User: The target is leucine-rich repeat-containing protein 51 from Euacanthomorphacea.

Target sequence: MYGPPVDLSFNNMRCLAGALSQVPRSGLRPLSMNADNKYLSRSLRLCNNKITSVEGLQLTLSHFLAQPSKLGWLDLSFNKLTCIDRVLCELRELRVLYLHGNRIWNLSGVDKLVELQHLHTITLHGNAIENYKGYRRHVISALPQLKRMDFSAVTRQERVMANVRRPHRSRDTKADHSSQC

Starting nanobody, numbered sequentially along the chain: DVQLVESGGGLVHPGGSLRLSCAASGRTEDTFAMGWFRQAPGKDREFVAAIDFIFDKTYYADSVQGRFTISRDNDKNSVYLQMNSLKPEDTAVYYCAASDAGYVGKRVEDYDYWGRGTQVTVSS

Predicted complex (target, then binder):
Amino acid sequence: MYGPPVDLSFNNMRCLAGALSQVPRSGLRPLSMNADNKYLSRSLRLCNNKITSVEGLQLTLSHFLAQPSKLGWLDLSFNKLTCIDRVLCELRELRVLYLHGNRIWNLSGVDKLVELQHLHTITLHGNAIENYKGYRRHVISALPQLKRMDFSAVTRQERVMANVRRPHRSRDTKADHSSQC
Amino acid sequence: DVQLVESGGGLVHPGGSLRLSCAASGRTEDTFAMGWFRQAPGKDREFVAAIDFIFDKTYYADSVQGRFTISRDNDKNSVYLQMNSLKPEDTAVYYCAASDAGYVGKRVEDYDYWGRGTQVTVSS
């Protein structure tokens, strides 16, 4: 059970270190805690902040959650992220990742998310990458586990078309992209 | 895997009420949403109502808005469909559905698990 989200949205945070001084908003359902005052929830809401980097994400998870490794739902929408950081690949149980409304520009950065074998739902619209030719097809091809993208189900036809081998960008093996994320 | 068990179907007069129940069991820790679809003879399966387990937000087809109410058990992964002011056009097999995909859709392909269905008949 995901549980109601630990809600840290709309806090004008520029970095995740600021989250450690925050008290989550109350929702319709109360947040359950363990004996160590950690939330049992598997859901974290960080949307509508000014976050530029997910540096410190593991520390934030450990601060709030009883089981950080079980995080299943993460909302990072409407922030200022410029890339898909490899730190996100450490969230092995993640099923839902919202990244829409950020500043992500490197489409091939999506490819690393293949390591999240349970990632069934992603949003990436409202980023510069949405304007790339073949944007949706690239994401579907890169993420065979994906069931839904940008709030729209991945159809059988789309999956079939994405399985046709397409040329990647000619320099898609550039490890030098570390400066871009 | 998730198993879904419907109950509460039956025969009712026009204007009457009926309450459907659906219980989810098995590996329910990742269930994001549950809902109801219906299929009248000779027609496609259509969305009726859904509720998400993150925000308890409810969703309804236009044809049932204001007459049907979806709710959930606060203790379990169980949902209920209260059907009021029933009409003959509500006659269908009603299917419970569950999704672990993290988004509540109104299409059959948006749901991962299905019950066997329960018959609702609205007739004089």

All structures and changes in binding here are predictions, not measurements.

What does Y103→L in the binder's CDR3 do?

Expert: The mutant ranks better. The starting nanobody has no reliable placement on the target, whereas the mutant settles with L103 against target R148 and F151. A smaller, nonpolar side chain may fit more easily beside the arginine's stem and the phenyl ring. This becomes the parent sequence.

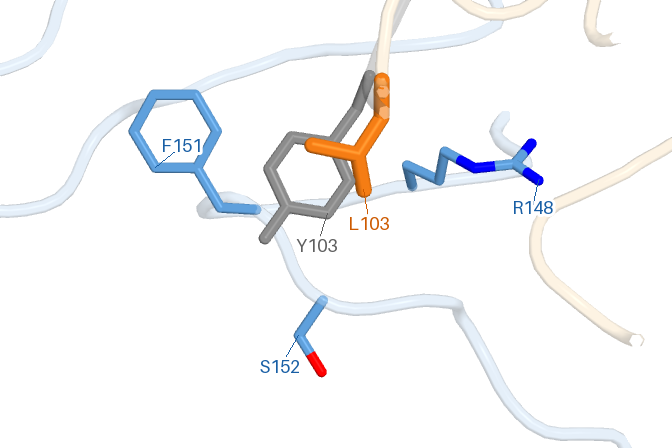
Y103→L, with the old side chain in gray, the new one in orange and target R148, F151 and S152 in blue. Only one of the repeated predictions is pictured each time, with dashes for its possible hydrogen bonds; the description keeps to bonds found in a majority of the models.

User: What about adding T31→I in CDR1 and Y111→F in CDR3?

Expert: The pair ranks better, and both are carried forward. Position 31 keeps its backbone hydrogen bond to target Y2, and the greasier isoleucine now lies against target M1, as does binder M34. F111 grazes target R148, where tyrosine had no lasting contact, while binder L103 leaves that arginine. Packing around M1 may help, but neither mutation is tested alone.

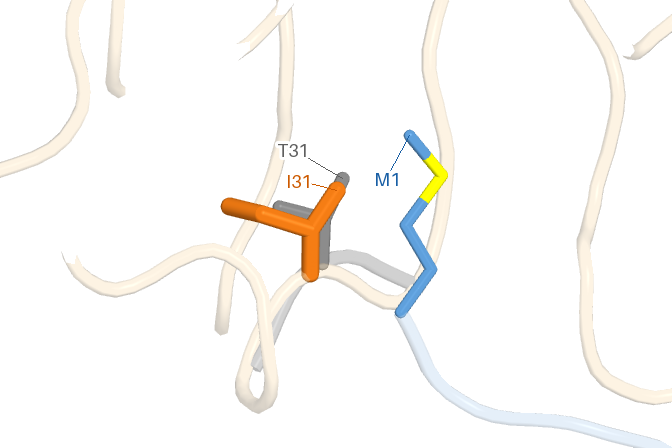
T31→I beside target M1.

User: How does V104→F in CDR3 fare?

Expert: It ranks far worse, so valine stays. The ring retains valine's contacts with target R148 and F151 and adds Y98 and T121, but binder M34 and N77 lose target M1. Accommodating the extra bulk may disturb the fit elsewhere.

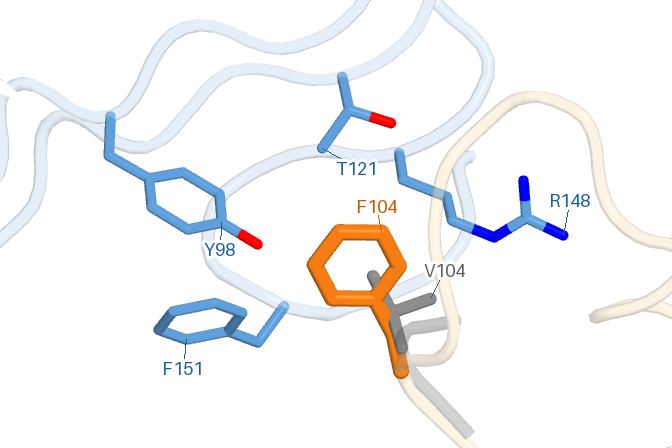
V104→F with target Y98, T121, R148 and F151.

User: And F32→L in CDR1 with D100→E in CDR3?

Expert: This mutant ranks far worse and is dropped. In the parent sequence, F32 nestles among target Y2, W73, R95 and V96, while D100 forms salt bridges with target R95 and K147. The mutant cannot be placed with confidence. Losing the aromatic ring, lengthening the acid or both could be responsible.

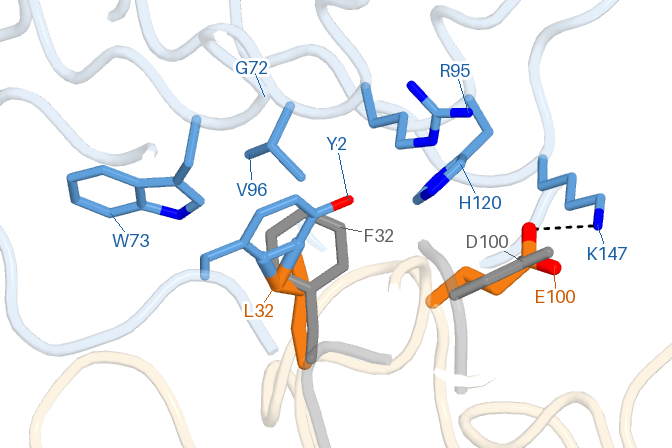
F32→L and D100→E with target Y2, W73, R95, V96 and K147.

User: What happens with I54→M in CDR2 and D100→Q?

Expert: Together they rank worse, and neither is kept. Methionine preserves isoleucine's packing against target Y2, P5 and W73 and adds a backbone hydrogen bond to R29. Binder L103 also regains target R148. Neutral Q100, however, gives up the salt bridges and only brushes target R95 and H120. The missing charge is a plausible cause, though the two effects are not separated.

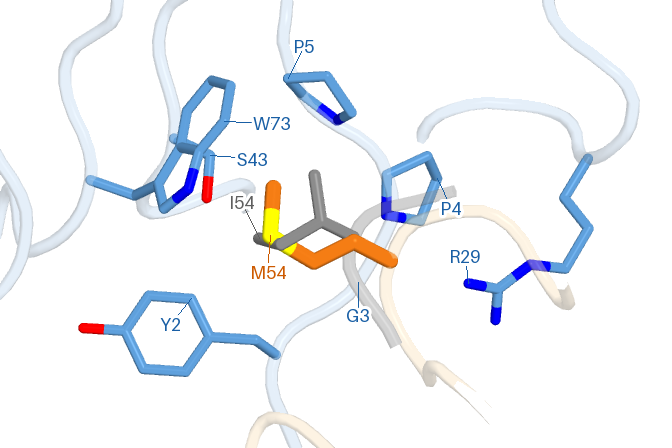
I54→M among target Y2, P5, R29 and W73.

User: What about D56→Y in CDR2?

Expert: It ranks far worse than the parent sequence, which stands. D56 rests against target R29 and pairs with its positive charge, whereas the tyrosine mutant has no dependable pose. A bulky, neutral ring probably cannot replace that salt bridge.

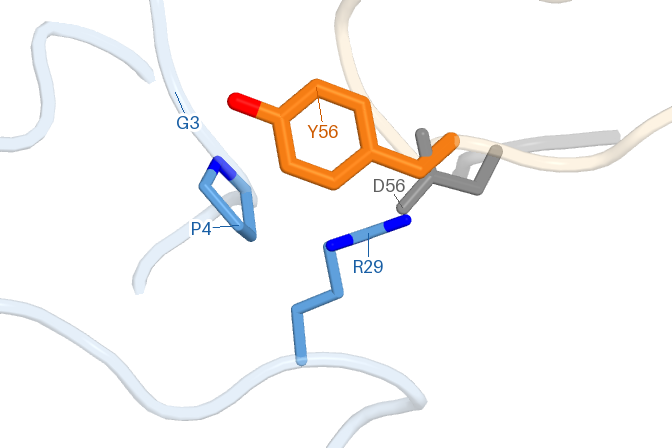
D56→Y near target G3, P4 and R29.

User: How does E29→N in CDR1 compare?

Expert: The mutant ranks worse, so glutamate remains. Either residue hydrogen-bonds through its backbone to target R42, but the mutant loses the contact between binder M34 and target M1. Removing a negative charge near an arginine may also matter, although the local contacts do not explain the result.

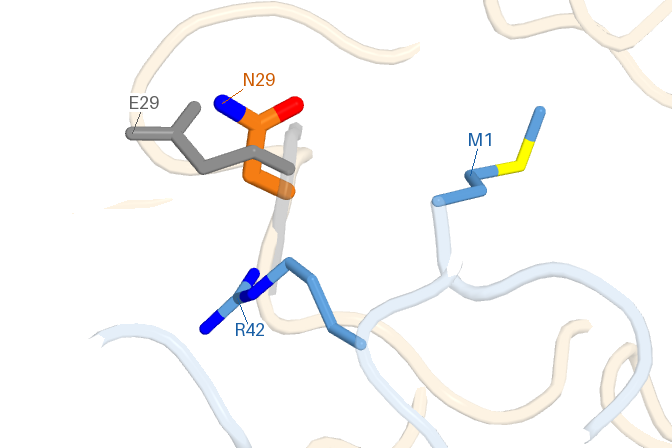
E29→N with target M1 and R42.

User: What does D100→E do by itself?

Expert: Alone, it ranks far worse and is discarded. Glutamate has the same charge, yet it loses the salt bridges to target R95 and K147 and merely skims H120. Binder I31 also loses its backbone bond to target Y2, and binder M34 and I54 come off target M1 and P5, respectively. One extra methylene seems enough to misplace the acid and unsettle the other loops.

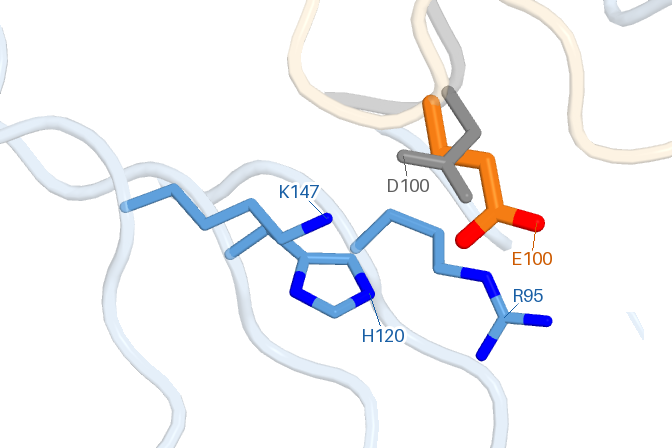
D100→E with target R95, H120 and K147.

User: And K57→S in CDR2 together with V104→E?

Expert: The ranking is about the same, and the parent sequence is retained. Neither lysine nor serine at 57 engages the target consistently. E104 lies against target R148 and F151 just as valine does, so its flexible hydrocarbon stem may supply similar packing.

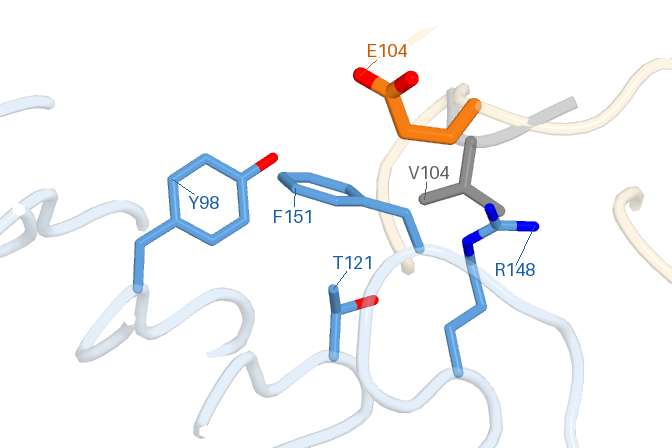
V104→E with target Y98, T121, R148 and F151.

User: What comes of F53→L in CDR2 with D112→Y in CDR3?

Expert: That combination ranks far worse and is set aside. In the parent sequence, F53 leans on target M1 and hydrogen-bonds through its backbone to target R29, while D112 forms a salt bridge with target K147. With both ring and charge gone, no reliable binding arrangement emerges, and either loss could be to blame.

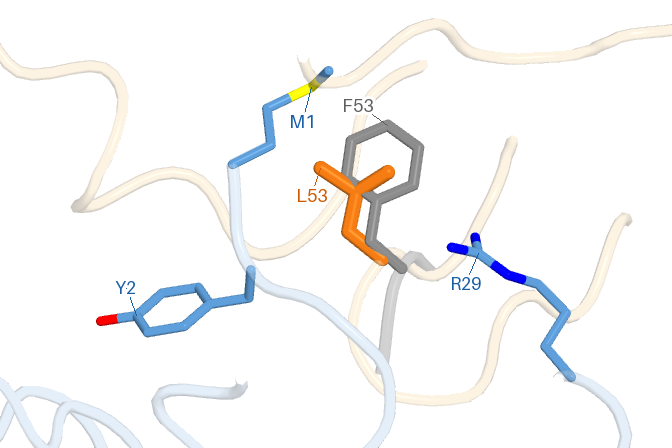
F53→L beside target M1, Y2 and R29.

User: Suppose F53→W accompanies D112→Y instead?

Expert: This also ranks far worse, leaving the parent sequence unchanged. The pose is again uncertain, even with an aromatic residue at 53. That casts suspicion on the shared loss of the salt bridge to target K147, but leucine and tryptophan could each be a poor substitute for phenylalanine against target M1.

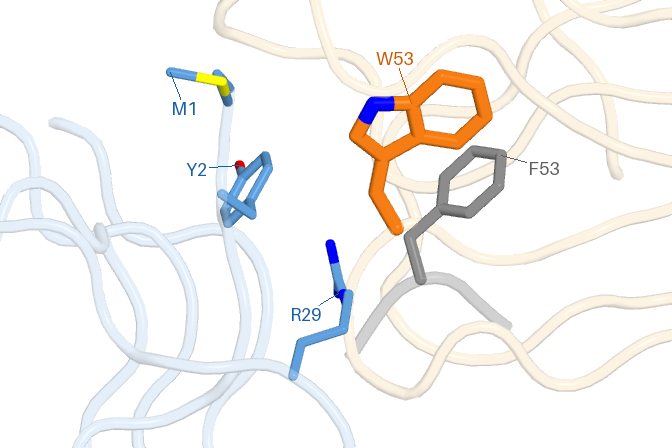
F53→W beside target M1, Y2 and R29.

User: What about D52→E in CDR2?

Expert: It ranks far better and becomes the new parent sequence. Neither acid makes a persistent target contact, but their neighbors change. Binder F53 gains packing against target Y2, the backbone of binder I54 bonds to target R29, and binder framework residue R72 bonds to the backbone of Y2. Meanwhile, binder M34 and N77 let go of target M1. The longer side chain may act indirectly, adjusting how CDR2 meets the target's N-terminal region.

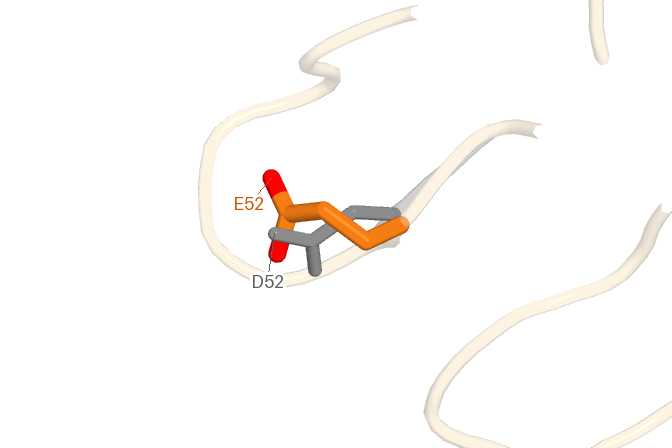
D52→E, with no target residue close enough to be drawn.

User: How does D100→E behave in this parent sequence?

Expert: Here it ranks worse, so aspartate stays. The salt bridges to target R95 and K147 give way to glancing contacts with R95 and H120. Binder A101 loses target H120, and binder V104 loses target F151. Binder R27 is no longer near the like-charged R95, but any relief apparently falls short of the cost. In both backgrounds, the site seems to prefer the shorter acid.

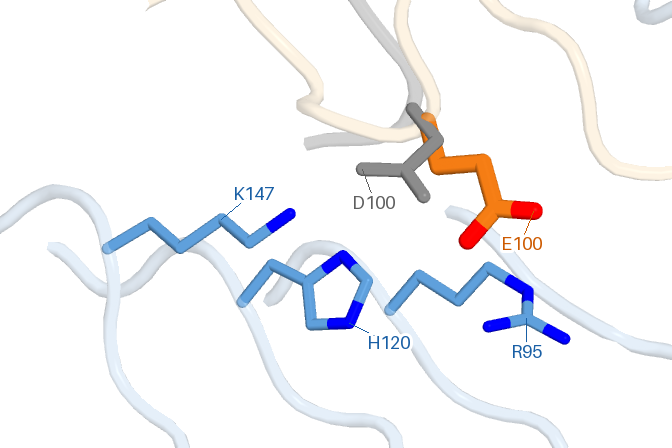
D100→E near target R95, H120 and K147.

User: And I54→L in CDR2?

Expert: Leucine ranks far worse and is not adopted. It still meets target Y2 and W73, but loses P5 and the backbone bond to R29. Binder F53 and R72 lose target Y2 as well. In CDR3, L103 gains target R148 and F151 while V104 leaves R148. Since the two side chains are isomers, shape probably matters here beyond hydrophobicity alone.

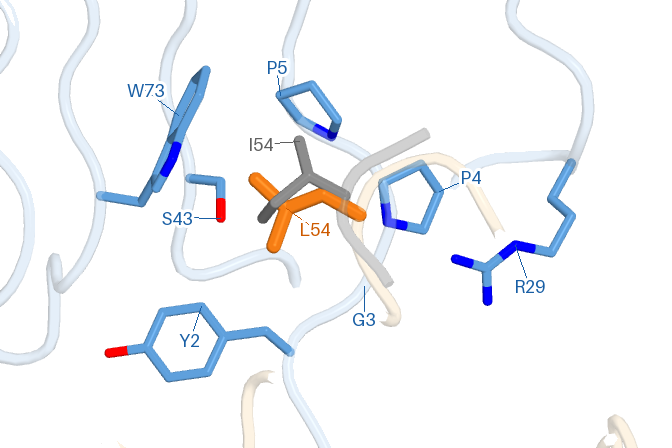
I54→L among target Y2, P5, R29 and W73.

User: What does D110→S in CDR3 do?

Expert: The mutant ranks worse, and D110 is retained. The backbone hydrogen bond to target R148 survives, so the contacts offer no clear explanation. Serine may forfeit a broader electrostatic attraction to this basic patch.

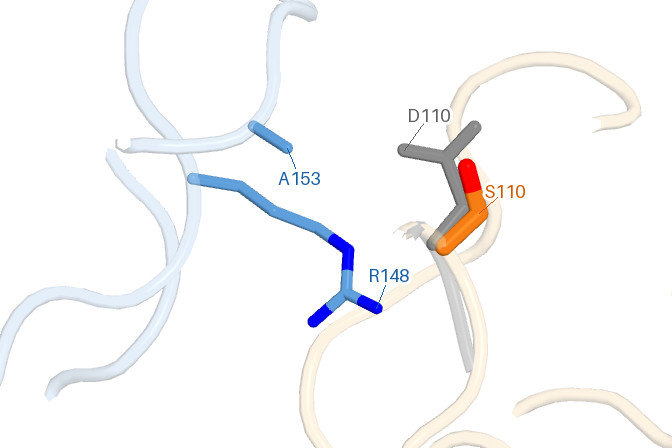
D110→S with target R148 and A153.

User: What about A33→D in CDR1 combined with V104→F?

Expert: They rank roughly level with the parent sequence, which stays. Position 33 has no stable target contact either way. F104 trades valine's packing against target R148 and F151 for light contact with W73 and Y98. Target R148 gains a backbone hydrogen bond from binder L103 and a salt bridge from binder D110, but loses its bridge to binder D112. Binder A101 leaves target K147 and R148. These changes may offset each other. The earlier V104→F mutant lacks both D33 and E52, so neither can be singled out for the tolerance here.

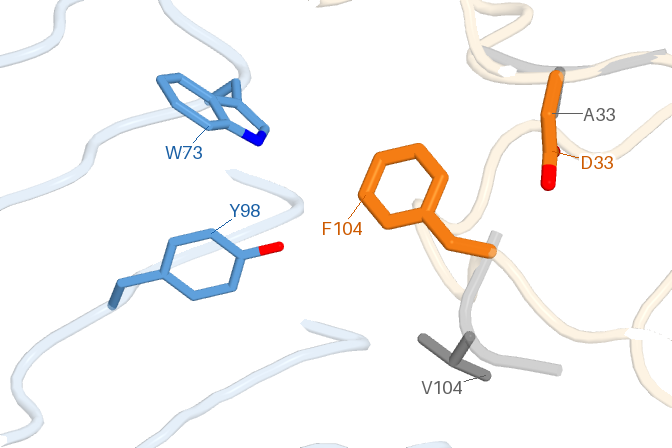
V104→F and A33→D with target W73 and Y98, the old binder laid onto the new pose.

User: Which design is best overall?

Expert: The one carrying T31→I, D52→E, Y103→L and Y111→F. It ranks far better than the start and has a confidently predicted interface.

Its sequence: DVQLVESGGGLVHPGGSLRLSCAASGRTEDIFAMGWFRQAPGKDREFVAAIEFIFDKTYYADSVQGRFTISRDNDKNSVYLQMNSLKPEDTAVYYCAASDAGLVGKRVEDFDYWGRGTQVTVSS

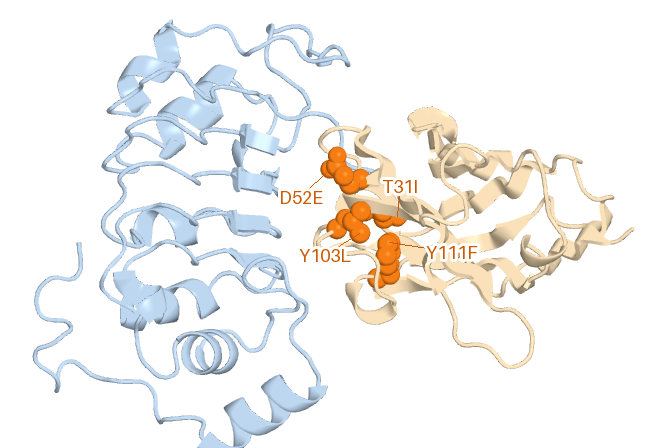
The whole final complex, with the target pale blue, the binder pale orange and side chains that differ from the start as orange spheres.

User: What does this target want from a binder?

Expert: The predictions favor a closely fitted hydrophobic patch flanked by acids. Binder F32, F53, I54 and F55 cover the surface formed by target M1, Y2, P5, W73 and V96, while the backbones of binder T28 and I31 pair with the target's N-terminus. Glutamate at binder position 52 appears to support this arrangement indirectly. Binder V104 covers target R148 and F151, and leucine is preferred to tyrosine next door at 103.

The favored acids meet the target's basic residues: binder D30 pairs with target R42 and R95, D56 with target R29, D100 with target R95 and K147, and D112 with target K147 and R148. Binder E29 and D110 are also worth keeping, even though their modelled bonds use the backbone.

The predictions argue against neutralizing the acids at 29, 56 and 110, lengthening D100 or swapping I54 for leucine. Replacements of F32, F53 and D112 also look risky, though they are tested only in pairs, and phenylalanine at 104 is at best tolerated.